Recognition of a ParB/sulfiredoxin domain by an antibody Fv

The target is a ParB/sulfiredoxin domain-containing protein from Erysipelotrichaceae, and the sequence used may be just one domain of it.

Target sequence: MINKKVHISKIHFTYVESEALIDSIAKRGVAIAVQVNMHDDYYECVDGNKRLTACKILSLQDKKFEMVPVMIMNDYSKAGSAFWGNTQNKH

Starting Fv: VH: QVQLVESGPEMRKPGESLKISCKTSGYDFDDYWIAWVRQLPGKGLQWMGIIFPDNGDTRYHPSVQGHVTMSTDSSLTTAYLQWSSLKASDTGIYYCARADPLTNGYYVMDSWGQGTLVTVSS VL: DIQLTQSPDSLAVSLGERATINCKSSQSFLYSDGGDKRLAWYQHKSGQPPKLLFFWGRLRASGVSDRFSGSGSGTDFTLTIDNLQAEDVALYYCQHSDEDPSNFGQGTKLEIK

Predicted structure:
Amino acid sequence: MINKKVHISKIHFTYVESEALIDSIAKRGVAIAVQVNMHDDYYECVDGNKRLTACKILSLQDKKFEMVPVMIMNDYSKAGSAFWGNTQNKH
Amino acid sequence: QVQLVESGPEMRKPGESLKISCKTSGYDFDDYWIAWVRQLPGKGLQWMGIIFPDNGDTRYHPSVQGHVTMSTDSSLTTAYLQWSSLKASDTGIYYCARADPLTNGYYVMDSWGQGTLVTVSS
Amino acid sequence: DIQLTQSPDSLAVSLGERATINCKSSQSFLYSDGGDKRLAWYQHKSGQPPKLLFFWGRLRASGVSDRFSGSGSGTDFTLTIDNLQAEDVALYYCQHSDEDPSNFGQGTKLEIK
Repeated sequence: MINKKVHISKIHFTYVESEALIDSIAKRGVAIAVQVNMHDDYYECVDGNKRLTACKILSLQDKKFEMVPVMIMNDYSKAGSAFWGNTQNKH
Repeated sequence: QVQLVESGPEMRKPGESLKISCKTSGYDFDDYWIAWVRQLPGKGLQWMGIIFPDNGDTRYHPSVQGHVTMSTDSSLTTAYLQWSSLKASDTGIYYCARADPLTNGYYVMDSWGQGTLVTVSS
Repeated sequence: DIQLTQSPDSLAVSLGERATINCKSSQSFLYSDGGDKRLAWYQHKSGQPPKLLFFWGRLRASGVSDRFSGSGSGTDFTLTIDNLQAEDVALYYCQHSDEDPSNFGQGTKLEIK
């Protein structure tokens, strides 16, 4: 399962603010899924801290921003991967 | 839906102890700060402090530091504000609120309790 | 700590007119990039708990009338209420949480003229 929506409270990320991205996401939503590694009971942000920060800020304006589109990367390159198209082309 | 329900009105004399409560529901209690905000007679809103239930991190306004204690019980999803020795100047309305940490160094009180009236008089 | 000074302390505005409330911080904010966005506005009506109106300097909280607008940058911030209604009679507070204590402004009382 590579692409899905996950509640932002289950995603560990670093806050990084972007006014332009806040404005863009407010109008158009999250166009590019946030890249995460899945752990047993949470997701770890690999790429998308700015998008997640924008969603968190916007969530008090509209609760729909609590549900974030994610792409699960499952980096186990030392042991192999179930991802097909391990480049930019995800699921 | 997020709800904060505070305990009922209290009447006390100076020197008495008091513990008021703020029962929360509809969200993950450990993920948000709880703020306490009071309004003394004839005054505006005064931020008293915040507590993070997950780890107990607590920040007090200097004017109430050492006079009040904030605490939480995650199993009851409840926050508490308590005095060991009330003063007449503590008379006022005490609000609890969910302080939502939106980004670095920034939170907003996005949901509020109904307020607890505390009356302290001889 | 950061002190917030609101102006005016009170104002009376006719129904249907525009009310303007200002908030000024005593110093620059810790987060200089985006720090001037770490302000919120609250409405406090008699007999009710406070209510979040605006956050992040300009974003309207869910359920708040579009007659309310918030703006500002640097140390100067403004709350504007267009087409004033009787239900807007309240105290209005700004608050900044760039550092603790997260003080409120002293409040602005809004009345119908």

The site includes a helical surface bearing Lys56, Ile57, Leu60 and Gln61, and a stretch running from Tyr15 through the acidic Glu17, Glu19 and Asp23. Ser9, Lys10 and the terminal His91 also belong to it. Antibody residues are marked VH or VL and numbered sequentially along each chain; unmarked residues belong to the target.

All structures here are predicted, and each effect comes from comparing modelled interfaces, not from measurement. Every candidate is made from and compared with the current lead, initially the starting Fv.

1. VL Arg60Tyr is predicted to be very harmful, and the starting Fv remains the lead. In CDR-L2, the arginine hydrogen-bonds to Gln61 through its backbone, whereas the tyrosine candidate cannot be placed reliably on the target. Tyrosine has the same backbone groups, so the original contact does not explain the loss.

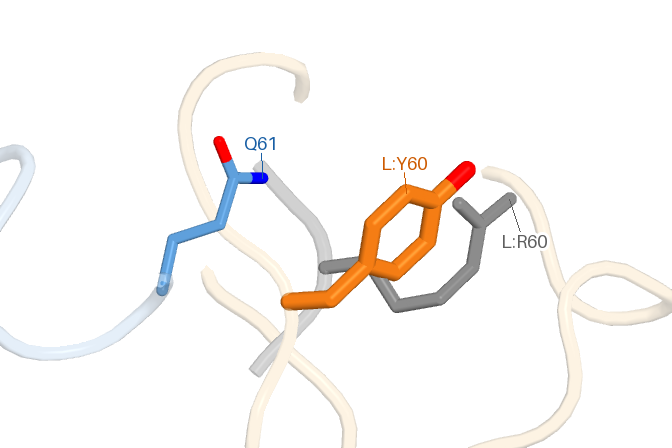
VL Arg60Tyr is overlaid on the earlier pose near Gln61, with the old side chain gray, the new one orange and target residues blue. Throughout, dashed lines are the polar contacts of just the one model drawn; the text counts only contacts that most of the models share.

2. With VH Leu102Phe and VL Arg38Lys together, predicted affinity decreases sharply, and neither is kept. The CDR-H3 leucine rests against Leu60, and the CDR-L1 arginine forms a salt bridge with Glu17. After the change, the binding geometry is uncertain. Phenylalanine may be too bulky, or lysine may keep the charge without matching the reach and hydrogen bonding of arginine; the effects cannot be separated.

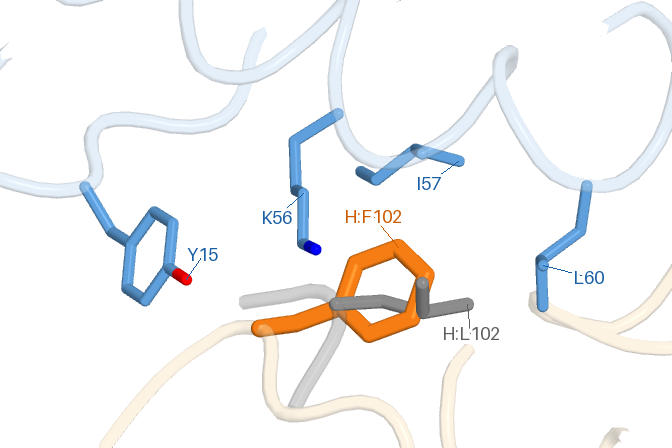
VH Leu102Phe is overlaid on the earlier pose, with Tyr15, Lys56, Ile57 and Leu60.

3. The predicted effect of VL Lys37Arg with VL Arg38Pro is strongly negative, so the lead stands. These CDR-L1 neighbours face the acidic stretch, the lysine lying against Glu19 and the arginine pairing with Glu17. No dependable complex emerges for the candidate. Proline removes a charge and constrains the backbone, making it the likelier cause, although neither mutation is tested alone.

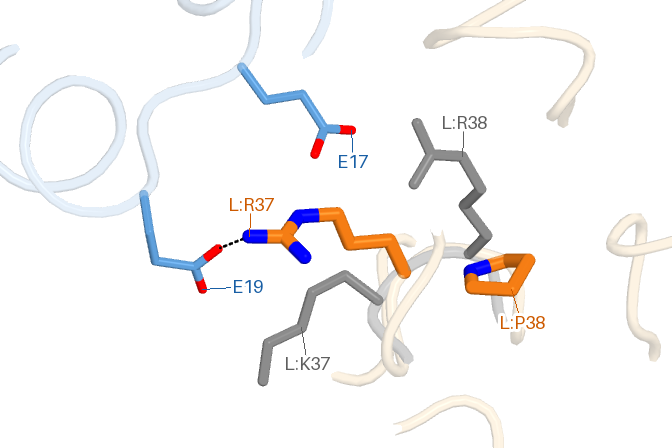
VL Lys37Arg and VL Arg38Pro are shown with Glu17 and Glu19.

4. Combining VH Tyr32Arg with VH Asn104Gly is expected to reduce affinity greatly, and both are dropped. The CDR-H1 tyrosine only grazes Lys56, while the CDR-H3 asparagine lies against Tyr15 and hydrogen-bonds to its backbone. The candidate has no well-defined placement. Arginine could be repelled by Lys56, and glycine both removes a contacting side chain and may loosen the loop. Either could contribute.

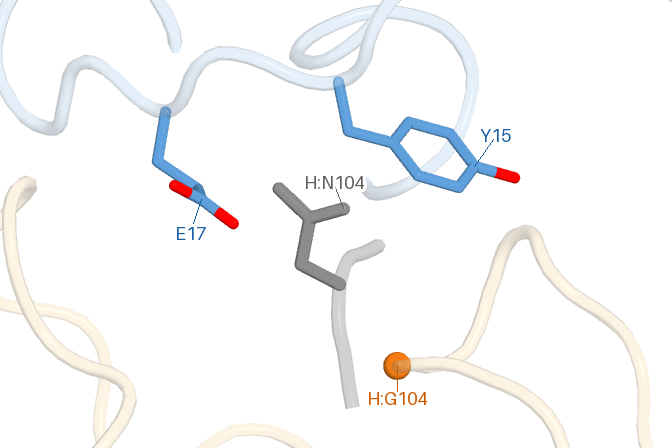
VH Asn104Gly is overlaid on the earlier pose beside Tyr15 and Glu17.

5. VL Arg38Tyr is predicted to be severely harmful and is not retained. The arginine's salt bridge to Glu17 gives way to a model in which the Fv's position is unresolved. This mutation stands alone, so it shows that the position matters in its own right. A neutral aromatic ring is presumably a poor substitute for a guanidinium group opposite a carboxylate.

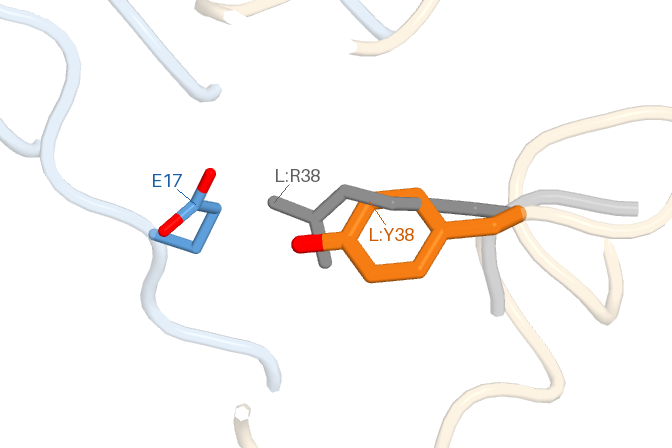
VL Arg38Tyr is overlaid on the earlier pose next to Glu17.

6. Predicted affinity decreases with VH Asn104Pro, leaving the lead unchanged. Proline still touches Tyr15 but lacks the asparagine's hydrogen bond to the Tyr15 backbone. The backbone hydrogen bond from VH Pro101 to Tyr15 disappears as well. This second loss suggests that the added ring shifts CDR-H3, with consequences beyond the mutated residue.

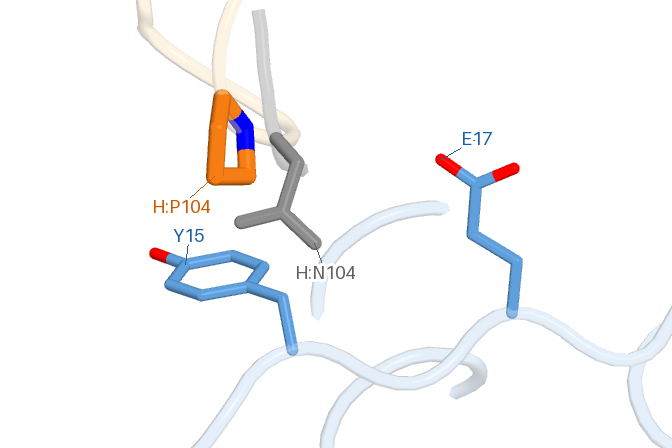
VH Asn104Pro appears with Tyr15 and Glu17.

7. VH Pro101Glu is predicted to be helpful, and this candidate becomes the current lead. Glutamate keeps the backbone hydrogen bond to Tyr15 and also packs against that residue. Elsewhere, VH Leu102 reaches Lys56, VH Val108 meets Leu60, and VH Asp28 forms a salt bridge with Lys10. In exchange, VH Thr103 leaves Ile57 and VH Asn104 loses its hydrogen bond to Tyr15, which is therefore not indispensable. Replacing the rigid proline may let CDR-H3 settle more closely against the target.

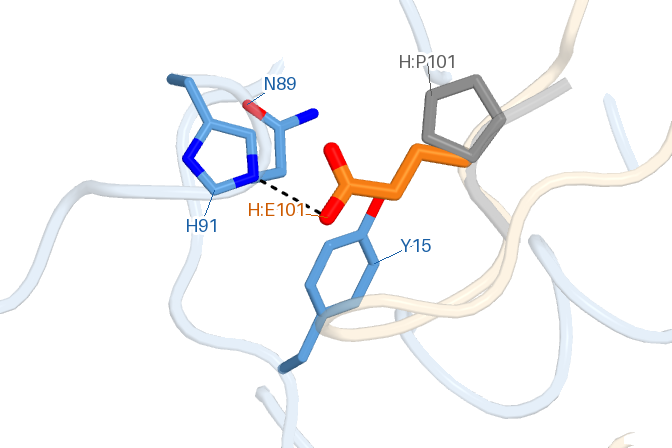
VH Pro101Glu is shown with Tyr15, Asn89 and His91.

8. VL Arg58His is expected to reduce affinity and is not carried forward. The CDR-L2 arginine forms salt bridges with both Glu19 and Asp23, whereas histidine makes no lasting contact. A hydrogen bond from VL Asp33 to the Glu19 backbone is also lost. Shorter and mostly uncharged at neutral pH, histidine seems unable to span these carboxylates or offset their charge.

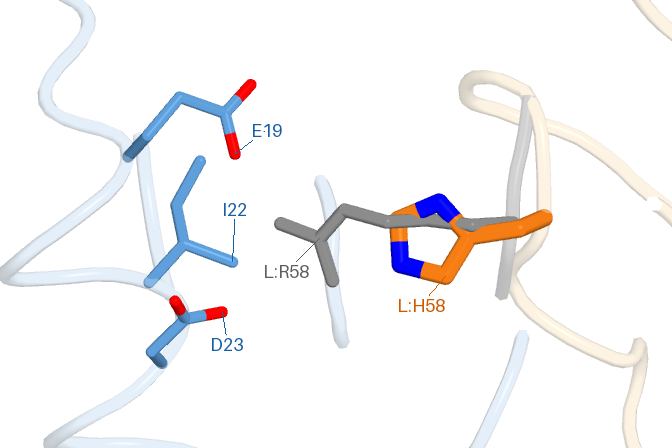
VL Arg58His is drawn with Glu19, Ile22 and Asp23.

9. For VH Asp100Asn with VH Asn104Tyr, the predicted effect is positive, and both join VH Pro101Glu in the current lead. At VH position 100, a salt bridge to Lys56 becomes a neutral hydrogen bond; at VH position 104, tyrosine takes over the packing against Tyr15. VH Glu101 gains a backbone hydrogen bond to Lys56, while VH Tyr32 settles against Ser9 and VH Asp28 against Lys10. VL Asp33 loses its contacts with Glu19. A larger aromatic surface or less crowding of negative charge beside VH Glu101 could help, but neither mutation can be credited alone.

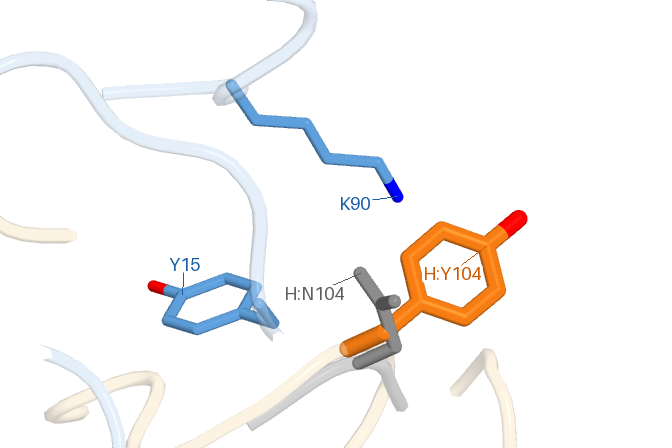
VH Asn104Tyr is shown alongside Tyr15 and Lys90.

10. Together, VH Tyr32Gly and VL Lys37Ser are predicted to be very harmful, and the lead is unchanged. The tyrosine lies against Ser9, and the lysine both touches Glu19 and forms a salt bridge with it. With the small replacements, no trustworthy arrangement of the complex is found. Removing packing in one chain and charge pairing in the other plausibly weakens separate parts of the interface, in unknown proportions.

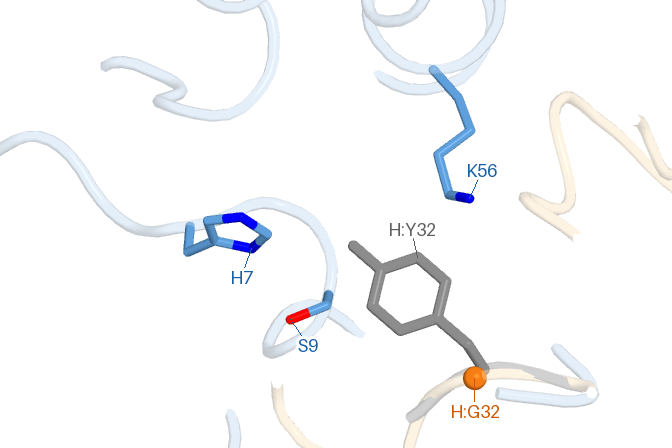
VH Tyr32Gly is overlaid on the earlier pose with His7, Ser9 and Lys56.

11. Predicted affinity falls steeply with VL Arg38Ser, which is discarded. The salt bridge to Glu17 is lost, and serine makes no persistent contact in its place. In the other chain, VH Asp31 leaves Ser9 and VH Asp28 stops packing against Lys10. Since both a small and a large neutral residue fare badly here, the arginine may help orient the whole Fv through its charge and reach.

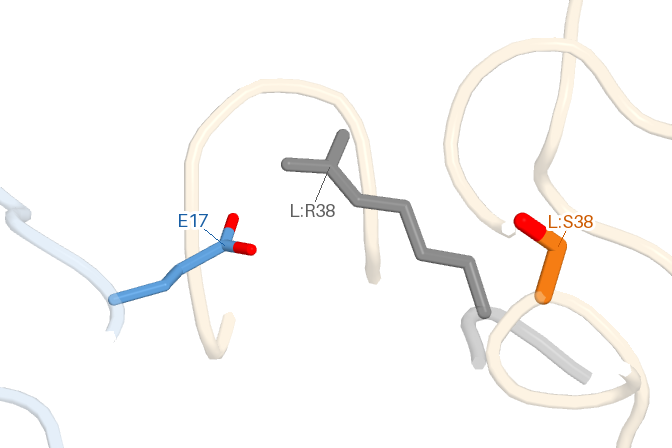
VL Arg38Ser is shown with Glu17.

12. VH Asp28Ser is predicted to be harmless but offers no clear gain, so the lead keeps aspartate. In CDR-H1, packing and a salt bridge with Lys10 are exchanged for a hydrogen bond to the same lysine, and VH Asp31 loses its hydrogen bond to Ser9. A neutral polar partner appears sufficient for Lys10, perhaps because water weakens charge pairing at this part of the site.

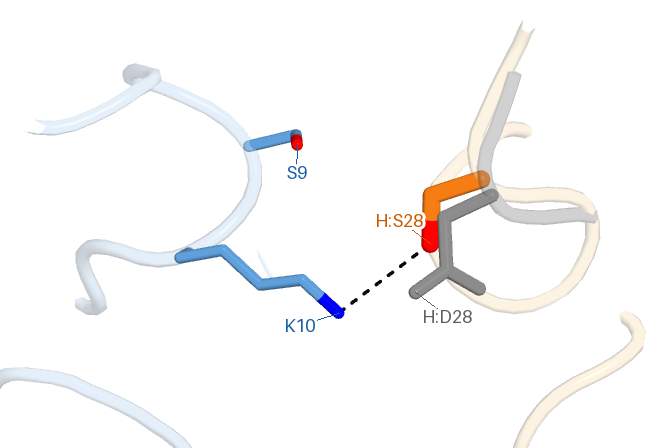
VH Asp28Ser appears with Ser9 and Lys10.

13. VH Val108Pro leaves predicted affinity essentially unchanged, and valine stays. Both residues rest against Leu60, and the only loss elsewhere is the packing of VH Asp28 on Lys10. Proline offers a similarly compact nonpolar surface, and this part of CDR-H3 apparently accommodates its restricted backbone.

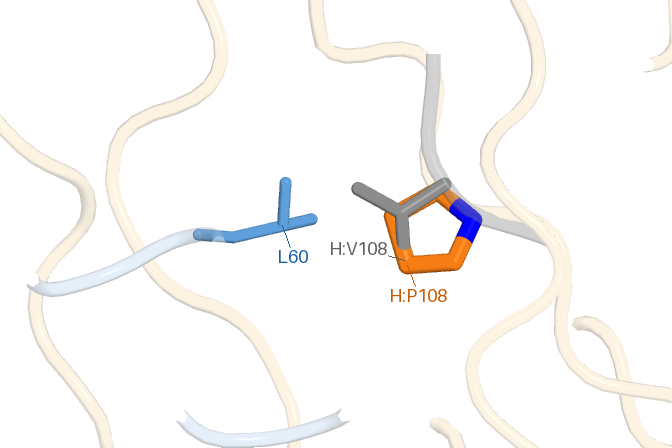
VH Val108Pro is drawn beside Leu60.

14. VH Arg98Ser with VH Glu101Ser has a strongly negative predicted effect, and neither is adopted. The arginine only brushes Glu66, while the glutamate packs against Tyr15 and makes backbone hydrogen bonds to Tyr15 and Lys56. The candidate's placement is too uncertain to assign contacts. Serine could in principle keep the backbone bonds, so lost side-chain packing or lost support at the base of CDR-H3 may be responsible.

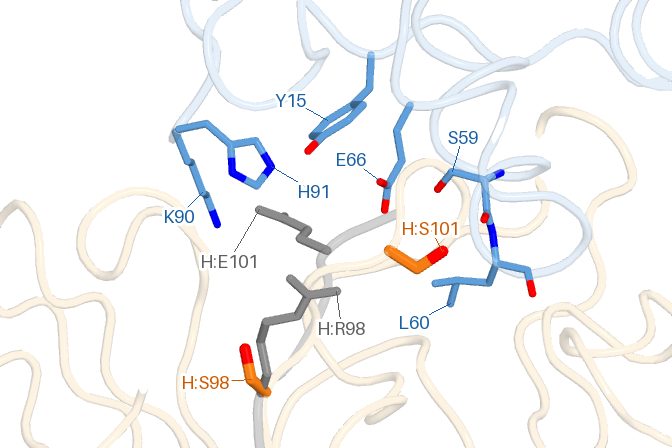
VH Glu101Ser and VH Arg98Ser are overlaid on the earlier pose with Tyr15, Ser59, Leu60, Glu66, Lys90 and His91.

15. VH Tyr32Thr is expected to reduce affinity, so tyrosine is retained. The ring lies against Ser9, but threonine makes no stable contact with the target. VH Asp28 also loses its packing and salt bridge with Lys10, and VH Asp31 its hydrogen bond to Ser9. Those secondary losses are tolerated with VH Asp28Ser, which points to the missing ring as the more likely cause.

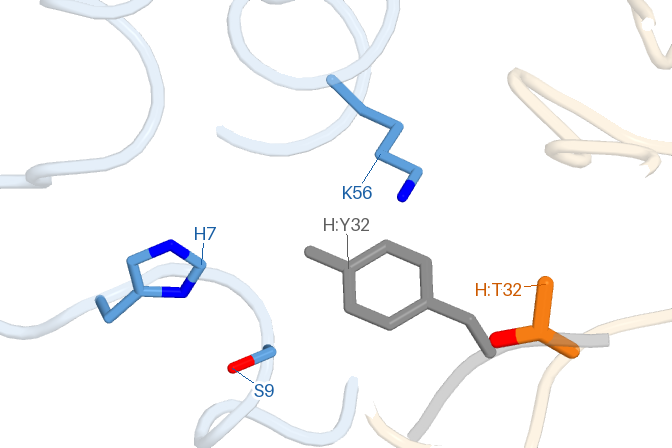
VH Tyr32Thr is shown with His7, Ser9 and Lys56.

16. VH Leu102Pro is predicted to be harmful and is set aside. Leucine covers Lys56, Ile57 and Leu60, whereas proline reaches only Ile57 and Leu60. VH Asp28 again parts from Lys10, and VH Asp31 loses its hydrogen bond to Ser9. Proline is probably too short to cover the aliphatic stem of Lys56, and it may also distort the loop.

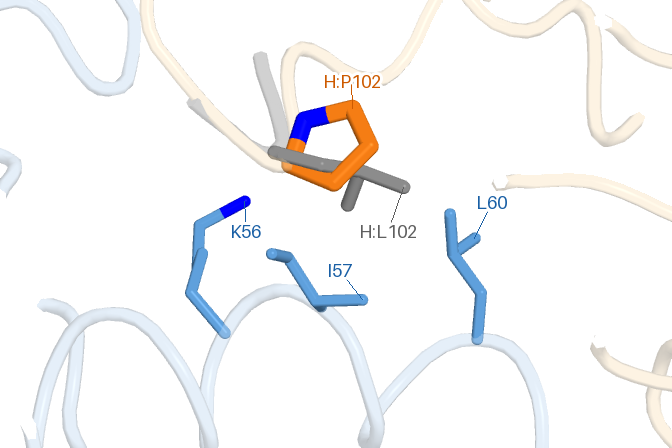
VH Leu102Pro appears with Lys56, Ile57 and Leu60.

17. With VL Gly35Ile, predicted affinity increases, and the candidate becomes the current lead. Neither glycine nor isoleucine makes a sustained contact with the target from this CDR-L1 position. VL Trp56 stops packing against Glu19, and VL Asp33 moves close to the like charge of Glu19. These contacts do not explain the gain, though replacing glycine might favor a useful loop shape.

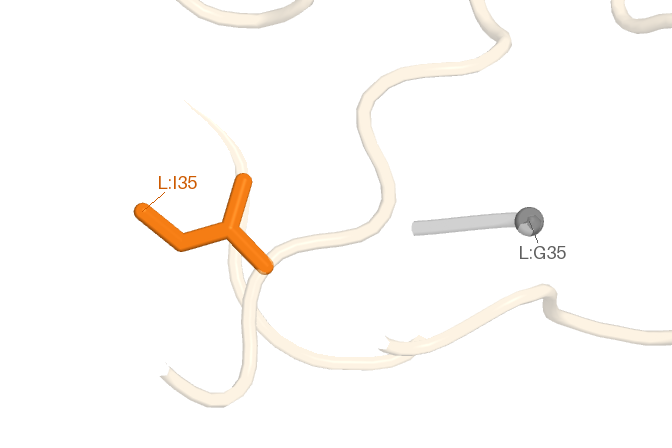
VL Gly35Ile is shown with the previous binder overlaid on the new pose and no target residue near enough to draw.

The best design overall carries VH Asp100Asn, VH Pro101Glu, VH Asn104Tyr and VL Gly35Ile. Its interface is modelled with confidence, and its predicted affinity is far higher than that of the starting Fv.

Final Fv: VH: QVQLVESGPEMRKPGESLKISCKTSGYDFDDYWIAWVRQLPGKGLQWMGIIFPDNGDTRYHPSVQGHVTMSTDSSLTTAYLQWSSLKASDTGIYYCARANELTYGYYVMDSWGQGTLVTVSS VL: DIQLTQSPDSLAVSLGERATINCKSSQSFLYSDGIDKRLAWYQHKSGQPPKLLFFWGRLRASGVSDRFSGSGSGTDFTLTIDNLQAEDVALYYCQHSDEDPSNFGQGTKLEIK

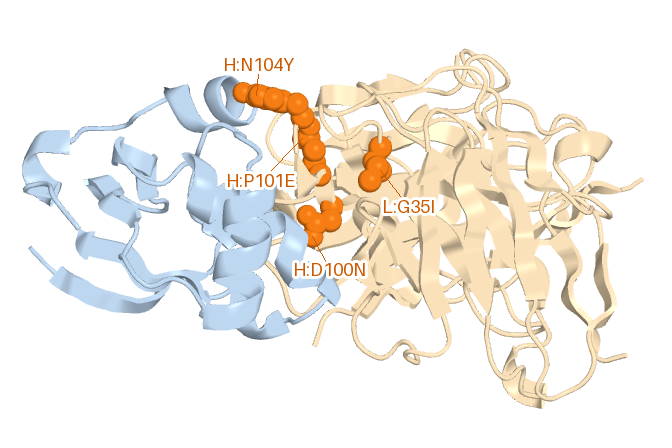
The whole final complex shows the target in pale blue, the Fv in pale orange and side chains that differ from the start as orange spheres.

Against the acidic stretch, the predictions favor long, positively charged side chains. VL Arg58 pairs with Glu19 and Asp23, and VL Lys37 with Glu19. Every candidate replacing VL Arg38 fares much worse, although its salt bridge to Glu17 is not among the final model's contacts.

On the helix, the models favor nonpolar coverage of Lys56, Ile57 and Leu60, with leucine at VH position 102 and compact valine or proline at VH position 108. VL Phe55 and VL Trp56 add aromatic packing, though neither is varied. Glutamate is preferred to proline at VH position 101, where it finally contacts Tyr15, Lys56 and His91. VH Asn100 and VH Tyr104 are supported only as a pair, and VH Tyr104 has no steady contact in the final model. Ser9 appears to suit the ring of VH Tyr32, while Lys10 accepts aspartate or serine at VH position 28. Isoleucine is favored over glycine at VL position 35, apparently indirectly.

The predictions argue against removing positive charge opposite the acidic residues, shrinking VH Tyr32, placing proline at VH position 102 or 104, and substituting tyrosine for VL Arg60.